Mutating a minibinder against a Burkholderiaceae DUF6471 protein

The starting design is a 69-residue minibinder whose beta strands lie against a largely helical site on the target, a DUF6471 domain-containing protein from Burkholderiaceae.

Target sequence: MSEVDSVWQSLASRVIRVALARKDKTYAELIEELAESGSPESVRALTNRISRGTMRLSLLLQVISVTGATAPALWQAAIHASGDWDDRASAVVAAELARQPWVTPAELTRRLGQMGTDISQRTLTGHLTSGSVALSLFLQCIAALGSSSLEHYLDFADLHAAANFDREPLEGNESA

Starting design: SSAKITIYLKDDKLVVELRSGDNRKSVRFPADSTVEAEIRAPEGGEIAFAVIKVDGVETYAIVPLEEEQ

In silico complex, binder last:
Amino acid sequence: MSEVDSVWQSLASRVIRVALARKDKTYAELIEELAESGSPESVRALTNRISRGTMRLSLLLQVISVTGATAPALWQAAIHASGDWDDRASAVVAAELARQPWVTPAELTRRLGQMGTDISQRTLTGHLTSGSVALSLFLQCIAALGSSSLEHYLDFADLHAAANFDREPLEGNESA
Amino acid sequence: SSAKITIYLKDDKLVVELRSGDNRKSVRFPADSTVEAEIRAPEGGEIAFAVIKVDGVETYAIVPLEEEQ
């Protein structure tokens, strides 16, 4: 796991933990609510995934839905649509991309590369259109797009710092 | 660079399907929903969107845009 991946996975973990904390939910309560909604998981598996920040965007959407957490306004229709959670995740991605039609997958791929993430345009497009996308990769896209949708979960400064993690210390030290 | 939307009823649901070649995405709504849908395919993009309005609220579907060959 690269240091860049670790930073974004840590932020992904934080987003889930903030969503739960805002609704005073424990992992055990989340497990119960997920099971009642048809998505049972073991406590150990879920806790490990959240701690490592390795979950998919779809888990965040499920958490918002089952706990009654406040969803970003832009995502509301997608979360409440019918369909599996990957389809709803792809609708969230589509909503974010529709807000910035000049940012093509090629341009988004270039921006992710500047942030230290080596992903092909083909692979990125596949993740975004299918909705089978890691929450950590989605957060990188949010930062690259400059989206404010997650303002209730993360400070924009934290996203900005993560986006510059790999690039800045040596260049900043070279100032005249 | 073509995409189309098909709207139809199946299994008591109103289905909005976005398609570009073999790439398909469907969104389902209650059969009595009022739905408006339009395609957006940004210039030079490799994706197409269906912008779907259901009872005044927007949602989206997205597929990879397949070349016309």

Binder F49, Y60 and I62 cover a nonpolar patch formed by target A94, A95, L97 and A98, while binder I47 rests on target P105. Polar links surround them, including a salt bridge from binder K25 to target D87. Structures and binding changes alike come from computed predictions of each interface, not from measurements. Each design is built on the best one so far, called the parent, and mutated positions always belong to the binder.

The first design changes E to D at position 46 and D to N at position 55, both in loops. E46 hydrogen-bonds to target Q121, while D55 has no lasting contact. The pair is predicted to favor binding, and this design becomes the parent. D46 hydrogen-bonds to both Q121 and T125 and lies against P105, although binder K25 loses its salt bridge. The shorter acid probably fits these polar partners better, but N55, which stays clear of the target, could also contribute.

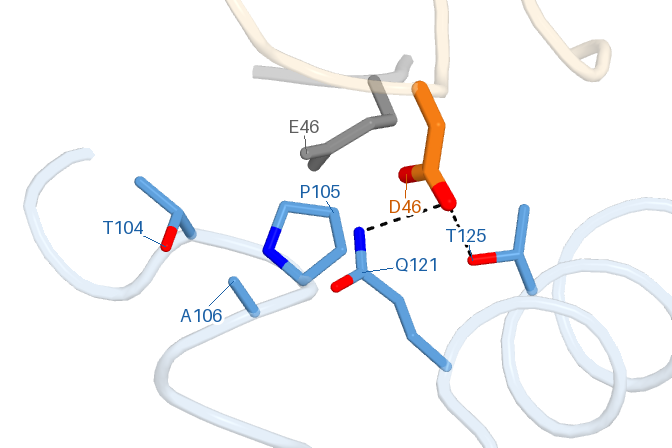
E to D at position 46 near target P105, Q121 and T125, with the old side chain gray, the new one orange and target residues blue. Only one of the repeated predictions is pictured each time, with dashes for its possible hydrogen bonds; the text follows the consensus of the predictions, so the two can differ.

Next come I to M at position 47, in strand 5, and E to G at position 58, in strand 6. I47 contacts target P105 and T125, and E58 grazes A77. With these mutations present, the binder's predicted hold loosens sharply, and the parent stays. The variant cannot be placed reliably on the target. Methionine and glycine both add flexibility, so either could unsettle the binding strands.

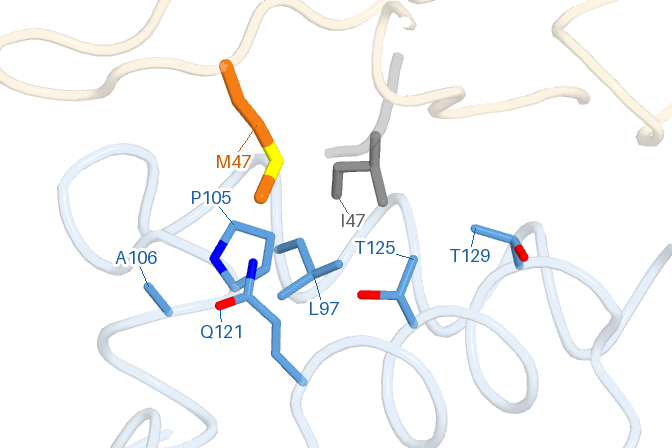
I to M at position 47, overlaid on the parent's pose near target L97, P105 and T125.

Another design changes T to W at position 59, where the strand 6 threonine sits against target A77. Relative to the parent, this makes the predicted interaction far weaker, and it is dropped. No dependable binding mode emerges. The large indole ring probably lacks room so close to the target helix.

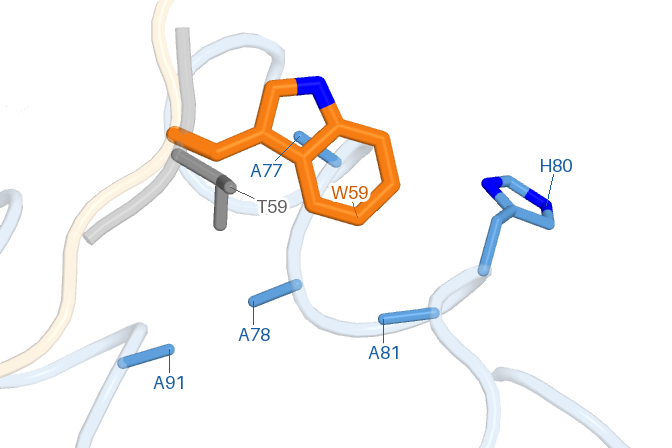
T to W at position 59, near target A77, A78 and A91.

Now D to F at position 46 joins V to T at position 63. D46 hydrogen-bonds to target Q121 and T125, while V63, in strand 6, only brushes T129. The binder is expected to bind much less tightly, so neither mutation is kept. Its placement becomes uncertain. Phenylalanine cannot make the aspartate's hydrogen bonds, a plausible cause, though the threonine's share is unknown.

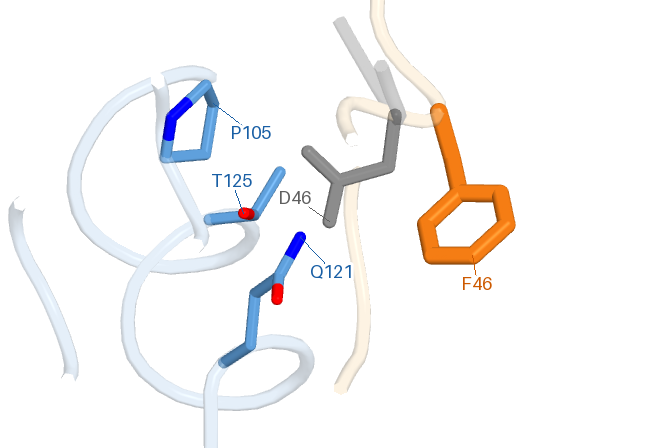
D to F at position 46, overlaid on the parent's pose near target P105, Q121 and T125.

Two strand 5 mutations follow, I to R at position 47 and F to Y at position 49. I47 meets target P105 and T125, and F49 covers A94 and L97. Placed in the parent, they shift predicted binding very unfavorably and are discarded. No convincing complex forms in the model. Bringing a charge and a hydroxyl to a mostly nonpolar surface may cost hydration that the target cannot repay.

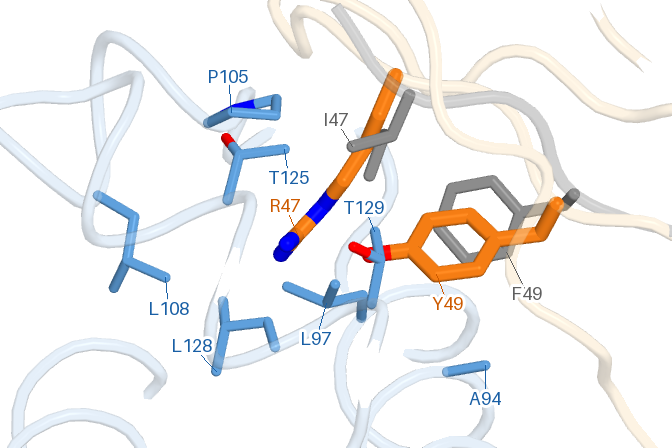
I to R at position 47 and F to Y at position 49, overlaid on the parent's pose near target A94, L97 and P105.

The next design combines K to F at position 25, F to L at position 49 and V to M at position 57. In the parent, K25 on strand 3 touches target D87 and hydrogen-bonds to S90 and the T129 backbone. F49 lies on A94 and L97, and V57 skims A77. The combination strongly disfavors binding in the prediction, and the parent stands. The binder finds no well-defined position. Losing the lysine's hydrogen bonds is one possible reason, but the effects cannot be separated.

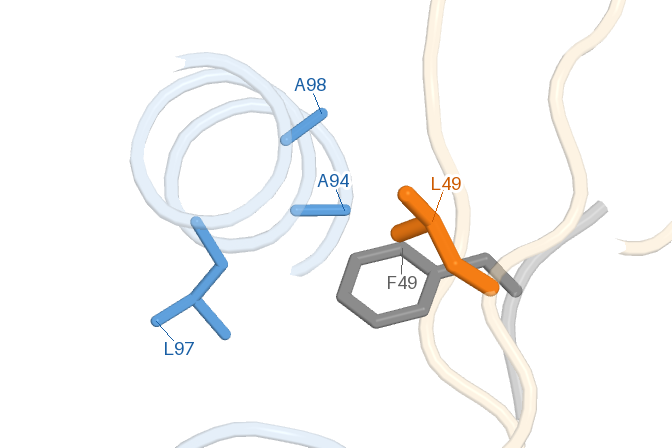
F to L at position 49, overlaid on the parent's pose near target A94, L97 and A98.

Then come R to L at position 28, F to W at position 49 and P to L at position 64. R28 bonds through backbone to target S82, F49 contacts A94 and L97, and P64 rests on T129. Provided all three are present, the binder's hold is predicted to loosen, so they are left behind. L28 only grazes S82, W49 trades A94 for A98, and L64 adds T125. Binder P42 gains target T104 and P105, while K25 loses its bond to S90. The bulkier side chains at 49 and 64 may nudge the binder out of its earlier fit.

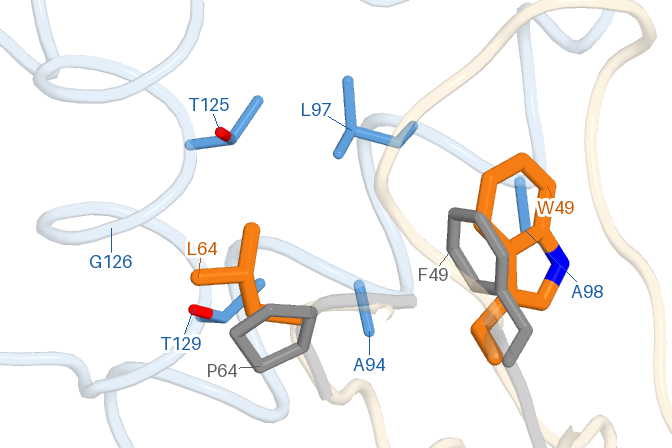
F to W at position 49 and P to L at position 64, near target L97, A98, T125 and T129.

A single mutation follows, I to Y at position 47, where isoleucine contacts target P105 and T125. Relative to the parent, it makes the modelled interaction stronger, and it is carried forward. Y47 keeps both partners and extends to L97 and T129. Binder P42 settles against P105, and F49 moves from A94 and L97 to A98. The broad, rigid ring probably bridges the space between the target's helices better than isoleucine can.

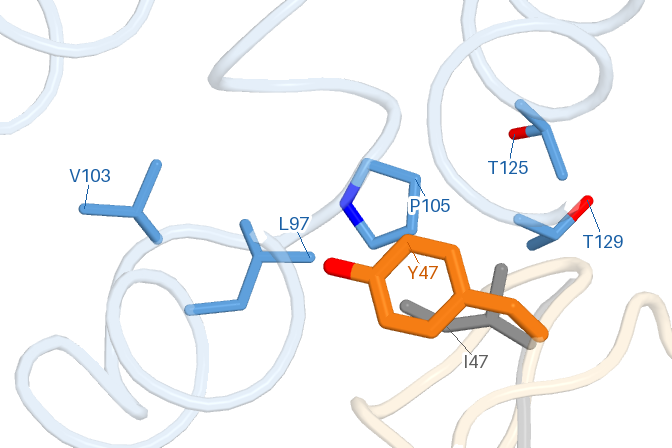
I to Y at position 47, among target L97, P105, T125 and T129.

The next mutation is Y to E at position 60, where the strand 6 tyrosine covers target A94, A95 and A98. With it, the binder is expected to bind far less tightly, and the parent is retained. The model cannot settle on a bound arrangement. Alanine methyl groups suit a flat ring and offer a carboxylate no partner, which likely explains the loss.

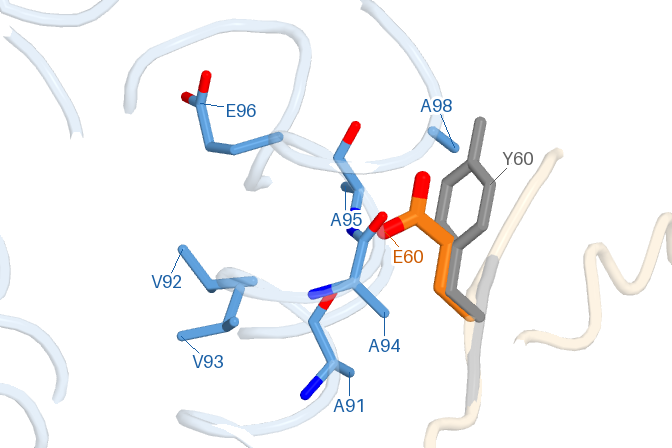
Y to E at position 60, overlaid on the parent's pose near target A94, A95 and A98.

Another design pairs Y to N at position 60 with A to V at position 61. Y60 spans the same target alanines, and A61 lightly touches A94. Placed in the parent, the pair shifts predicted binding sharply for the worse and is set aside. N60 reaches A94 and A95 but not A98, V61 remains marginal, and binder P42 picks up target T104. A small polar amide probably covers the patch poorly, though the valine may share responsibility.

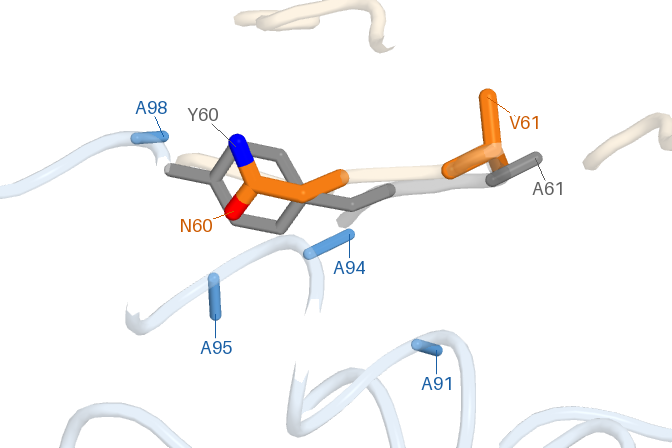
Y to N at position 60 and A to V at position 61, near target A94, A95 and A98.

Next are Y to M at position 47, Y to F at position 60 and I to L at position 62. Y47 contacts target L97, P105, T125 and T129, Y60 covers the alanines, and I62 meets S90, A94 and T129. Together they are predicted to disfavor binding strongly, and none is adopted. M47 loses L97 and L62 loses S90, while F60 keeps the tyrosine's contacts. Binder F49 returns to A94 and L97, P42 leaves P105, and K25 swaps its S90 bond for the D87 salt bridge. Poorer filling at 47 or 62 seems the likeliest cause.

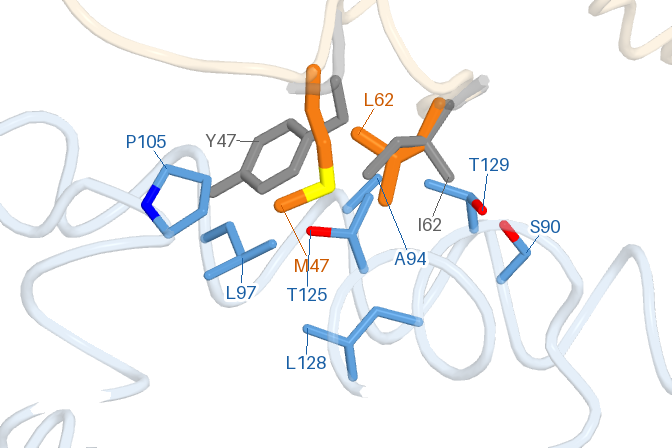
Y to M at position 47 and I to L at position 62, near target S90, A94, L97 and T129.

The following design changes P to L at position 42 and Y to G at position 47. P42, in a loop, shares target P105 with Y47, which also reaches L97, T125 and T129. With both mutations, the predicted hold loosens greatly, and the parent remains. The bound position is now in doubt. Glycine presumably leaves the ring's space empty, and removing proline may also relax the loop.

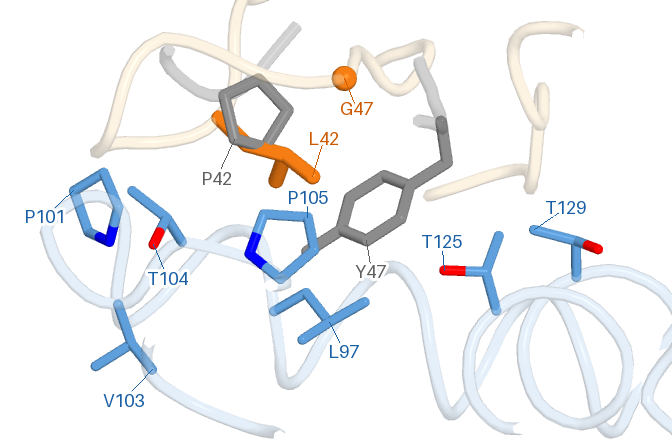
P to L at position 42 and Y to G at position 47, overlaid on the parent's pose near target L97, P105 and T125.

Now R to T at position 40 and G to D at position 44 accompany Y to Q at position 47. R40 and G44 only skim target A98 and Q121, respectively, while Y47 sits between L97, P105, T125 and T129. Relative to the parent, the computed interaction is far weaker, so all three are dropped. No trustworthy placement results. Glutamine is probably too slim and polar to replace the ring, though the other mutations may matter too.

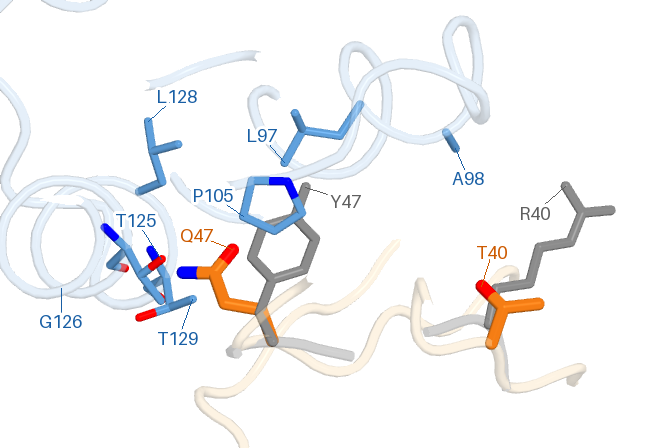
R to T at position 40 and Y to Q at position 47, overlaid on the parent's pose near target L97, A98 and P105.

Another pairing is R to L at position 28 with Y to F at position 60. R28 now just brushes target S82, and Y60 lies over A94, A95 and A98. With these mutations, the binder is expected to bind more tightly, giving a new parent. Both residues keep the same partners, so contacts do not explain the gain, although the alanine patch evidently needs no hydroxyl. Each mutation appeared earlier in a lower-ranked design, a reminder that a group's outcome need not describe each member.

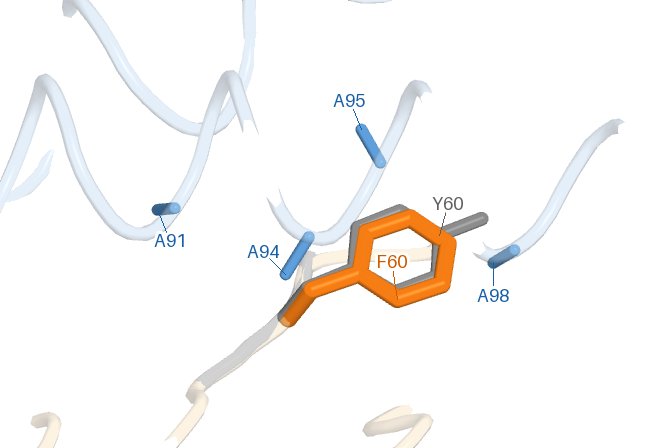
Y to F at position 60, near target A94, A95 and A98.

Then F to L at position 49 joins P to A at position 64 and E to K at position 67. F49 contacts target A98, P64 rests on T129, and E67, in the tail, forms a salt bridge with R122. Placed in the parent, the set shifts predicted binding favorably and is kept. L49 reaches A94, L97 and A98 together, A64 retains T129, and K67 has no lasting contact. Leucine may fit beside Y47 better than phenylalanine does, which could explain its different showing beside I47, but no mutation here is isolated.

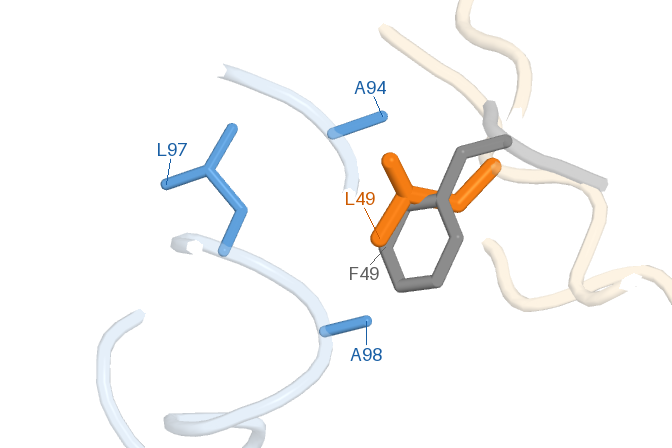
F to L at position 49, near target A94, L97 and A98.

This last design is the best overall, with a confidently modelled interface and predicted binding far better than at the start. It carries L28, D46, Y47, L49, N55, F60, A64 and K67.

Final design: SSAKITIYLKDDKLVVELRSGDNRKSVLFPADSTVEAEIRAPEGGDYALAVIKVNGVETFAIVALEKEQ

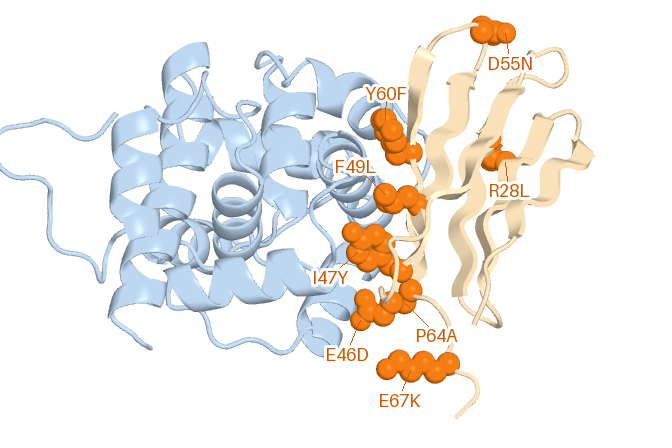
The final complex, with the target pale blue, the binder pale orange and side chains that differ from the start as orange spheres.

Against this target, the predictions favor a closely fitted nonpolar core with hydrogen bonds at its edges. The clearest preferences are tyrosine at binder position 47, against target L97, P105 and T125, and an aromatic ring at 60, over A94, A95 and A98. The best design completes the core with leucine at 49 and isoleucine at 62, flanked by proline at 42 and alanine at 64. At the edges, it uses a short acid at 46 for target T125 and lysine at 25 for S90 and the T129 backbone. Salt bridges to target D87 and R122 appear dispensable. The predictions argue against a bulky ring at 59 and a negative charge at 60 and, less directly, against small, flexible or highly polar replacements at 47 and removing the hydrogen-bonding groups at 25 or 46.